User: The target is a DUF3892 domain-containing protein from Chloroflexota.

Target sequence: MTVHLPQPEYRDAPRPRHWSRQSQPIAPAEILVDRLQNGWILGKVVKCQRYEYGPGRSVNIYHFTLTSNGETTQIPVHSNPVVRRLIHENNLQIVPLD

Starting antibody Fv, numbered sequentially along each chain: VH: QVQLVQSGAEVKKPGESVKVSCKASGYTFSFFNMHWVRQAPGQGLEWMGWINLNTGKTQYNEKFKGRVTITADKSTSTAYMELSSLRSEDTAVYYCARLVTSFQYWGQGTTVTVSS VL: DIQMTQSPSSLSASVGDRVTITCKASQNIYDYLAWYQQKPGKAPKLLISSANSLDSGVPSRFSGSGSGTDFTLTISSLQPEDFATYFCQQAFTASATFGQGTKVEIK

Structure prediction before any mutation:
């Protein structure tokens, strides 16, 4: 169960942050923060997807739109305190994902 | 609550430098970039540059030709804008502002007057 | 560089008037446009983001429309507190560009 991760690679060079929908359908929140830090502009509308994965078990997935220099992408992120604070602080509008 | 509080007004002579501070509170400082925008009397808003508060990387408006330096101190949650080789046309109100979707949060402004 | 051109540069209006301000971008910016209100001695205040989304607490008499290159801010019934300067801003790139402003004065 417990995995011991190698640590030296984190210190040798800056690792560019990236995320691929095929390898990880839901992005870590750090991907969203990295885009914001690098000048990507956050869309006002956040689409909320409720995902039910068991009886009485559900999680909200927020789909953020980000834009830089004509490139637009959507990044799905699990609801967590950082993401919820981002939504509240910037008066983002939550709508259902269709 | 997100707040951006700037340092007080400055009076400078041509050729001097000015360094304006912007102290942020109410959010995680390094998660967002910080922008500087100025406004000369009776004029519009002019973007000066921004800083990635995590890495310290900057992008500047070419108009300022290496006269502007934007820095930050994570330990005090404070961003700085320094403008060197001041000219009378640099007389303006200088604002810090946080961009996420738009510039929702602005500092109160710092008046810099450049006169001989 | 994306240039933002506002029209008119100033206007005079009376309380109760419908006021329209336009903003034109030099290239397609889709709906990535913001409108700000600024009163003398104050920082700009965000009114509208994403071309037509009112910021929290902004009166419903303010509305925005447009996409692509042509955008409009409308004040449906001008109030005394609305005499101010209004700026558009492209939110398409992080190197923000502002329109030159439109001063709305009392007639």
């Amino acid at each position: 169960m417990t995995v011991h991760l190698p640590q030296p690679e984190y210190r040798d060079a800056p690792r560019p942050r990236h995320w691929s929908r095929q390898s990880q359908p839901i992005a870590p929140a750090e991907i969203l923060v990295d885009r914001l830090q690098n000048g990507w502009i956050l869309g006002k509308v956040v689409k909320c997807q409720r995902y039910e994965y068991g009886p009485g078990r559900s999680v909200n997935i927020y789909h953020f739109t980000l834009t830089s220099n004509g490139e637009t992408t959507q990044i799905p992120v699990h609801s967590n305190p950082v993401v919820r604070r981002l939504i509240h602080e910037n008066n983002l509008q939550i709508v259902p994902l269709d | 609550q997100v707040q951006l509080v700037q340092s007080g007004a400055e009076v400078k002579k041509p050729g001097e430098s000015v360094k304006v501070s912007c102290k942020a509170s109410g959010y995680t400082f390094s998660f967002f970039n910080m922008h500087w925008v100025r406004q000369a009397p009776g004029q519009g808003l002019e973007w000066m540059g921004w800083i990635n508060l995590n890495t310290g990387k900057t992008q500047y408006n070419e108009k300022f030709k290496g006269r502007v330096t934007i820095t930050a101190d994570k330990s005090t949650s404070t961003a700085y804008m320094e403008l060197s080789s001041l000219r009378s046309e640099d007389t303006a109100v200088y604002y810090c502002a946080r961009l996420v979707t738009s510039f929702q949060y602005w500092g109160q402004g710092t008046t810099v007057t450049v006169s001989s | 560089d994306i240039q933002m051109t506002q029209s008119p540069s100033s206007l005079s209006a009376s309380v109760g008037d419908r006021v329209t301000i336009t903003c034109k971008a030099s290239q397609n910016i889709y709906d990535y446009l913001a409108w700000y209100q600024q009163k003398p001695g104050k920082a700009p205040k965000l009114l509208i983001s994403s071309a037509n989304s009112l910021d929290s607490g902004v009166p419903s008499r303010f509305s925005g429309s447009g996409s692509g290159t042509d955008f409009t801010l409308t004040i449906s019934s001008l109030q005394p507190e609305d005499f101010a300067t209004y700026f558009c801003q492209q939110a398409f790139t992080a190197s923000a560009t502002f329109g030159q402003g439109t001063k709305v004065e009392i007639k």

Advisor: All structures and binding effects here are model predictions, so experiments might show something different.

User: The first trial is heavy N33K + heavy T101F. Heavy N33 hydrogen-bonds to the backbone of target L36, and heavy T101 rests against target L42. What happens?

Advisor: Predicted binding is far weaker, and the starting design stays. The variant has no reliable pose, so its contacts are unknown. Both side chains grow, and either could crowd the interface.

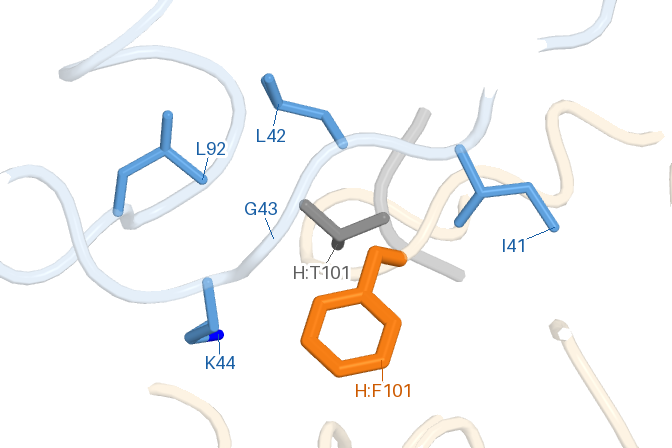
Heavy T101F is overlaid on the earlier pose near target I41, L42 and K44, with the old side chain gray, the new one orange and the target blue. These views use one predicted model apiece and draw its polar contacts as dashes; a bond that most other predictions lack is treated as absent in the text.

User: What about light Y32P + light S49Y + light S50Y? Light Y32 lies against target T67 and hydrogen-bonds to it, while both serines graze target K44.

Advisor: Predicted affinity falls sharply, again without a dependable pose, so these are dropped. Proline may distort CDR-L1, or two tyrosines may be too bulky beside target K44.

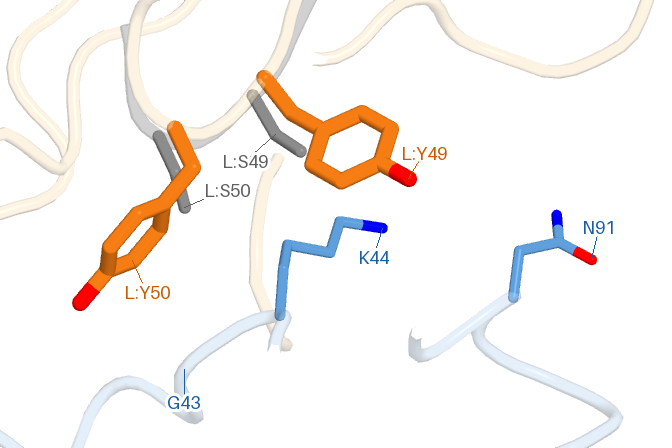
Light S49Y and S50Y are shown with target G43, K44 and N91.

User: Next is heavy N33P + heavy L53T. Heavy N33 has that bond to target L36, and heavy L53 has no consistent contact.

Advisor: Predicted binding is stronger, and this becomes the current lead. Heavy P33 nestles against target L36 and Q37, while heavy T53 makes two kinds of hydrogen bond to Q37, one involving backbone. Heavy W50 also reaches Q37, though heavy N52 loses its bond to target N38 and heavy N54 loosens from Q37. A compact ring and a small polar side chain plausibly enclose the glutamine better, but their contributions cannot be separated.

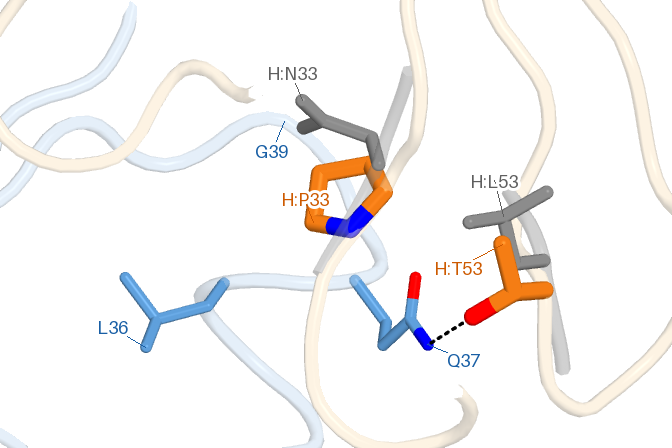
Heavy N33P and L53T appear beside target L36, Q37 and G39.

User: On that design, how does heavy F32Y + heavy N54L + heavy V100G fare? Heavy F32 sits against target L36 and L86, and heavy N54 brushes target Q37. Heavy V100 touches target L42 and N90, with a backbone-to-backbone bond to L42.

Advisor: Predicted affinity rises, and all three join the current lead. Heavy Y32 keeps the leucine contacts, packs and hydrogen-bonds with target E89 and N90, and adds a backbone bond to Q37. Heavy L54 leans on Q37, and heavy G100 retains the bond to L42. Target E89 changes partners, gaining heavy Y27 and T28 while losing heavy V2, Y105 and the R98 salt bridge.

Tyrosine seems suited to this helical surface, offering a ring to the leucines and a hydroxyl to their polar neighbors. Glycine may make room for it, though no mutation is isolated.

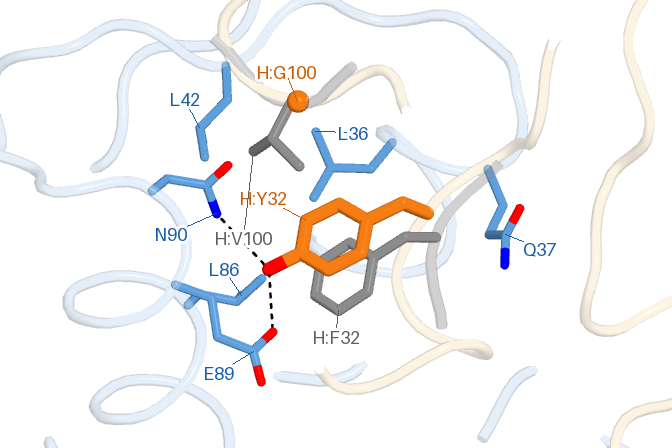
Heavy F32Y and V100G are shown with target L36, Q37, L42, L86, E89 and N90.

User: What does heavy R98H + heavy Y105V do? Heavy R98 hydrogen-bonds to target N90, and heavy Y105 skims target E89 and N91.

Advisor: Predicted binding is about the same, so the current lead stands. Neither new residue holds a contact, and the pose shifts. Heavy Y27 and Y32 lose some packing, while heavy T101 reaches target I41 and heavy S102 and F103 reach N90. These gains may offset the losses.

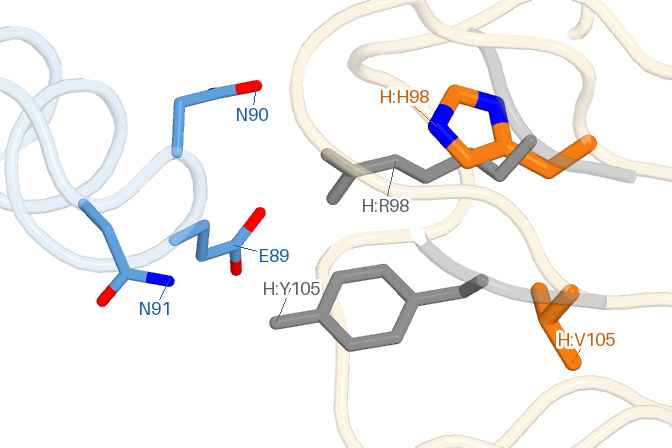
Heavy R98H and Y105V are drawn with target E89, N90 and N91.

User: And heavy Q104N + light T93P? The old residues only brush target N91 and N69, respectively.

Advisor: The pair gives weaker predicted binding and is left out. Heavy N104 has no lasting contact, light P93 grazes target G39, and light Y30 reaches target G70. Farther off, heavy Y32 and N52 lose backbone bonds with target Q37, and heavy Y32 loses packing on N90. That may be the cost, though the local contacts do not explain it.

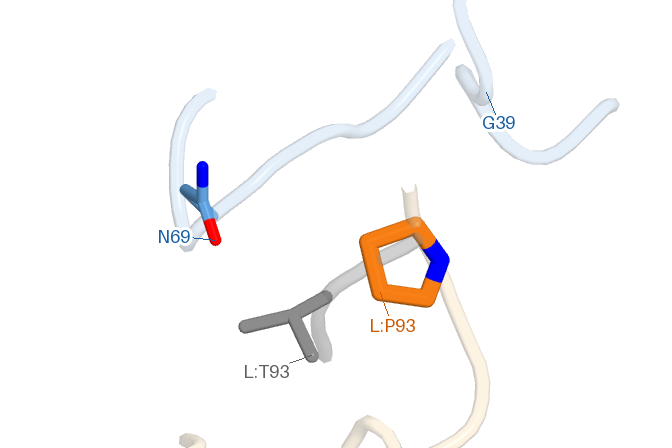
Light T93P is shown near target G39 and N69.

User: Consider light D31T + light Y32N + light T93P. Light D31 has no regular partner, light Y32 now rests on target T67 and hydrogen-bonds to T72, and light T93 grazes target N69.

Advisor: Predicted affinity holds level, leaving the current lead in place. Light T31 stays out of contact, light N32 skims target T67, N69 and G70, and light P93 settles on G39. Gains such as heavy Y105 bonding to target N91 may balance losses such as light F92's backbone bond to N69. Proline at light 93 therefore does not always lower predicted affinity.

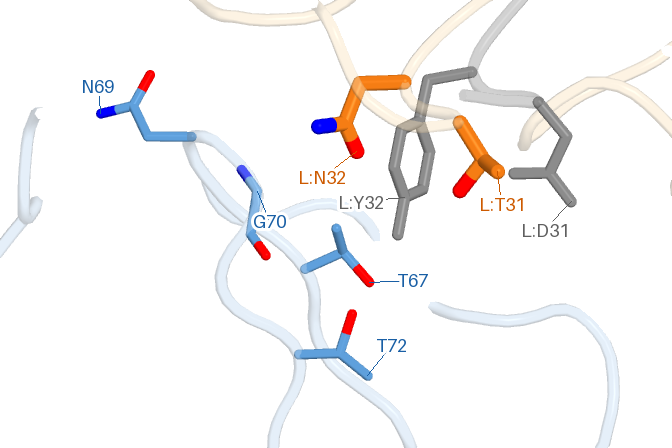
Light Y32N and D31T appear with target T67, N69, G70 and T72.

User: What if it is light Y32N + light A91L? Light Y32 contacts target T67 and T72, and light A91 only just reaches target I41.

Advisor: Predicted binding hardly changes, and neither is kept. Light N32 merely brushes T67, while light L91 packs against I41. The added hydrophobic contact could compensate for the tyrosine, or both could matter little.

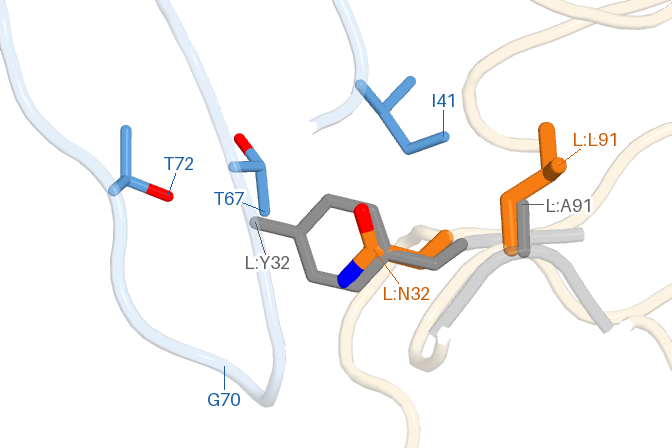
Light Y32N and A91L are shown with target I41, T67, G70 and T72.

User: Now heavy T28E + heavy I51H + heavy T101Y. Heavy T28 hydrogen-bonds to target R85 and E89, heavy I51 grazes target Q37, and heavy T101 lies against target L42 and K44.

Advisor: Predicted affinity drops steeply, so the current lead remains. Heavy E28 forms a salt bridge with R85 but keeps only the backbone bond to E89, whose like charge may repel it. Heavy H51 still grazes Q37. Heavy Y101 sits on target I41 instead, and heavy L99 loses that contact. Both trials with an aromatic at heavy 101 fare badly, suggesting limited room, although both include other mutations.

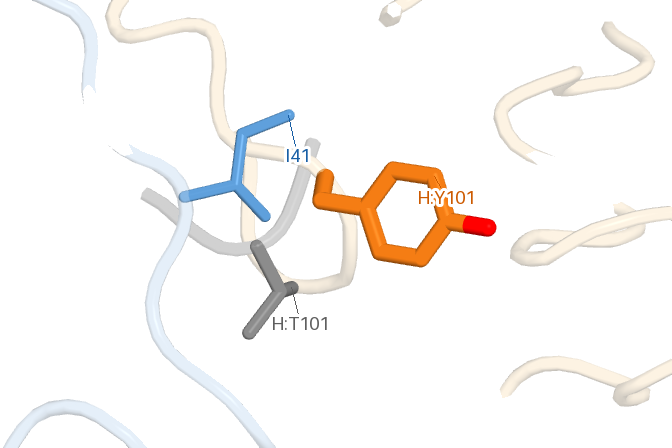
Heavy T101Y is shown near target I41, with the earlier binder overlaid on the new pose.

User: How about heavy S30T + light Y32N? Heavy S30 has a backbone hydrogen bond to target Q37, and light Y32 meets target T67 and T72.

Advisor: There is little difference in predicted binding, and the current lead stays. Heavy T30 preserves the bond, which needs no particular side chain. Light N32 again only skims T67, suggesting that the tyrosine is dispensable.

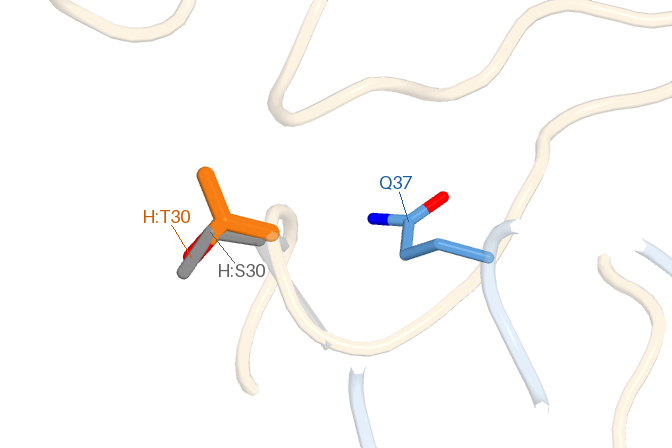
Heavy S30T is drawn beside target Q37.

User: What comes of heavy T53K + heavy R98K + heavy G100F? Heavy T53 has its bonds to target Q37, heavy R98 bonds to target N90, and heavy G100 pairs with the backbone of target L42.

Advisor: Predicted binding is weaker, and none is adopted. Heavy K53 keeps only the backbone bond, heavy K98 scarcely reaches N90, and heavy F100 brushes target W40 and I41 without bonding to L42. Packing on target E89 and I41 also thins, despite new contacts from heavy N52 and L54. Valine and glycine both allow the L42 bond, so phenylalanine may be too large, though the other lost bonds could contribute.

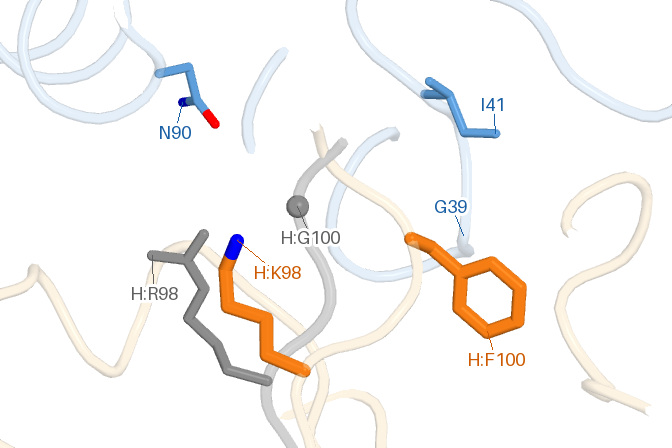
Heavy G100F and R98K appear with target G39, I41 and N90, with the earlier binder overlaid on the new pose.

User: Take heavy S30N + light Y32K + light F92L. Heavy S30 bonds to target Q37, and light Y32 contacts target T67 and T72. Light F92 covers target N69 and G70 and pairs with the N69 backbone.

Advisor: Predicted affinity is essentially unchanged, so the current lead holds. Heavy N30 and light L92 keep their backbone bonds, and light K32 and L92 still pack on T67 and N69. Contacts with target T72, G70 and, through heavy L99, I41 are lost, apparently at little cost.

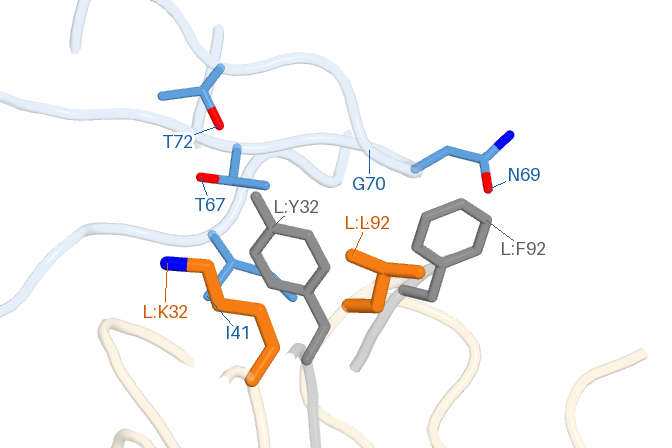
Light F92L and Y32K are shown with target I41, T67, N69, G70 and T72.

User: And heavy F31Y + heavy L54N? Heavy F31 lies against target V33, V82, R85 and L86, and heavy L54 against target Q37.

Advisor: Predicted binding stays comparable, and the pair is not carried forward. Heavy Y31 covers the same largely hydrophobic patch, so either ring seems to serve. Heavy N54 only grazes V33 and Q37, hinting that the leucine is a minor part of the earlier gain.

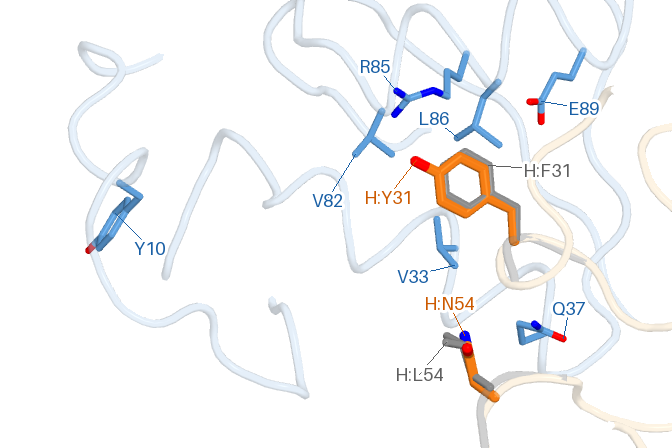
Heavy F31Y and L54N are drawn with target V33, Q37, V82, R85 and L86.

User: What about heavy Y32F + light Y30R + light D55I? Heavy Y32 packs on target L36, L86, E89 and N90 and bonds to Q37, E89 and N90. Light Y30 has no stable contact, and light D55 brushes target K44.

Advisor: Predicted binding is much weaker, and the current lead is kept. Heavy F32 retains packing on L36, L86 and N90 but none of those hydrogen bonds, and heavy Y27, T28 and F31 lose contacts with target E89 or R85. Light R30 skims target G70 and T72, while light I55 has no steady partner. The hydroxyl may organize the network around E89, although removing a negative charge near K44 could also hurt.

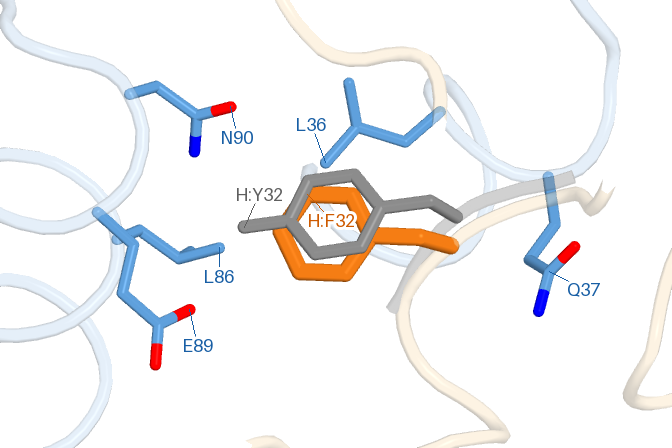
Heavy Y32F appears with target L36, Q37, L86, E89 and N90.

User: How does heavy Y32L + light A91S compare? Heavy Y32 has the contacts just described, and light A91 grazes target I41.

Advisor: Predicted affinity falls, so both are discarded. Heavy L32 touches only target L36, which heavy P33 no longer packs against. Light S91 still grazes I41, and light S49 gains a bond to target K44. Leucine lacks tyrosine's reach and hydroxyl, which probably explains the decline. The milder loss suggests that the previous trial's light mutations also mattered.

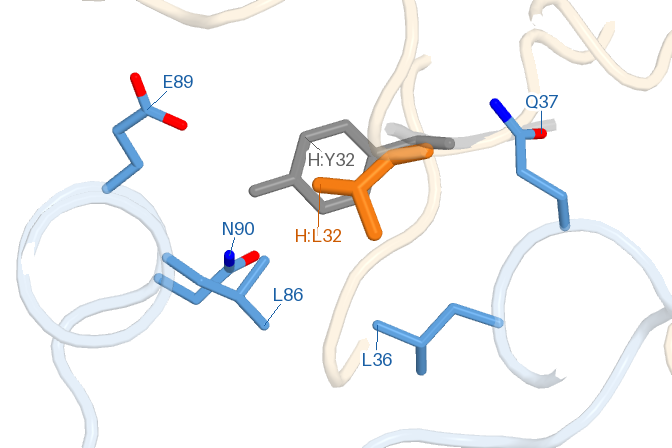
Heavy Y32L is shown with target L36, Q37, L86, E89 and N90.

User: Next is heavy S30P + light S49V. Heavy S30 has its backbone bond to target Q37, and light S49 lightly touches target K44.

Advisor: No real change in predicted binding follows, and the current lead stays. Even proline keeps the bond, consistent with its using the backbone carbonyl of heavy 30. Light V49 packs against K44 without evident benefit.

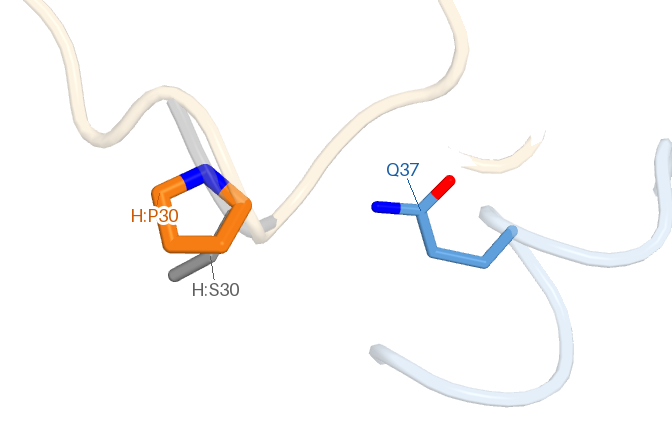
Heavy S30P is drawn near target Q37.

User: What happens with heavy F29T + light A94L? Heavy F29 brushes target Q37, and light A94 brushes target G39.

Advisor: Predicted affinity falls a long way, and neither is retained. Heavy T29 loses contact, light L94 presses on target N38 and G39, and the pose shifts. Heavy Y27 reaches target R85, but heavy Y32 loses E89 and heavy P33 loses L36. Phenylalanine at heavy 29 usually supports CDR-H1 from within, so the loop may loosen, or the leucine may push the target aside.

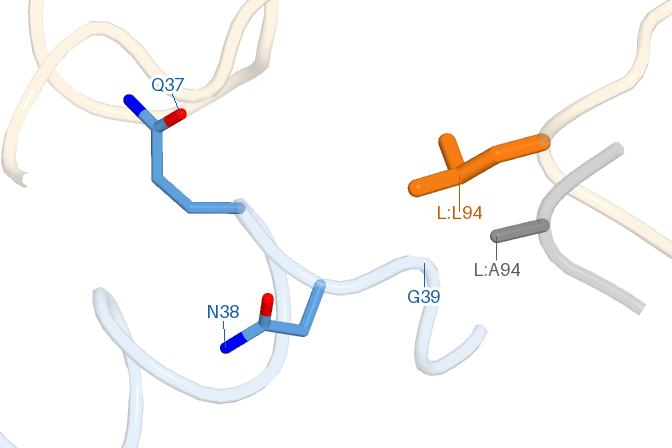
Light A94L appears with target Q37, N38 and G39.

User: Which design is best overall?

Advisor: It is the one from the fourth trial, carrying heavy F32Y + N33P + L53T + N54L + V100G. Its predicted binding is far stronger than the starting design's, and its interface is modelled with confidence.

Final sequence: VH: QVQLVQSGAEVKKPGESVKVSCKASGYTFSFYPMHWVRQAPGQGLEWMGWINTLTGKTQYNEKFKGRVTITADKSTSTAYMELSSLRSEDTAVYYCARLGTSFQYWGQGTTVTVSS VL: DIQMTQSPSSLSASVGDRVTITCKASQNIYDYLAWYQQKPGKAPKLLISSANSLDSGVPSRFSGSGSGTDFTLTISSLQPEDFATYFCQQAFTASATFGQGTKVEIK

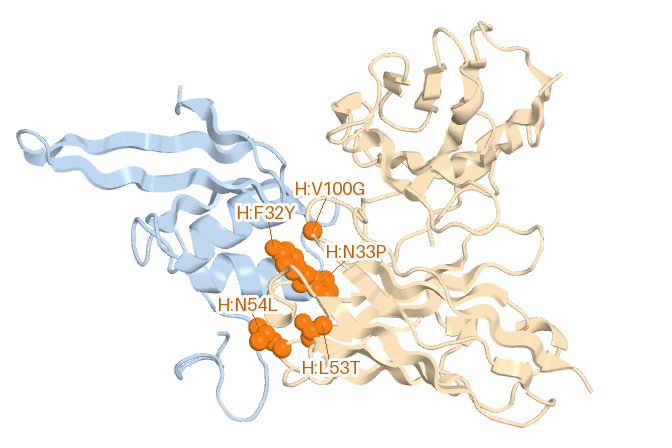
The final complex has the target pale blue, the binder pale orange and the changed side chains as orange spheres.

User: What does this target want from a binder?

Advisor: The predictions favor a heavy-chain grip on the target's helices. That means an aromatic at heavy 31 over target V33, V82 and L86, and tyrosine at heavy 32 spanning the leucines and polar E89 and N90. Threonine at heavy 28 bonds to target R85 and E89, while heavy P33, W50, N52 and T53 surround target Q37. Small residues at heavy 100 and 101 suit the loop around target L42.

Heavy 30 accepts several side chains, and light 32 accepts asparagine or lysine. The predictions argue against replacing heavy Y32 or putting aromatics at heavy 100 or 101. Losing heavy F29, adding acid at heavy 28, or adding bulk at light 94 or tyrosines at light 49 and 50 also looks risky, though each appears only alongside other mutations.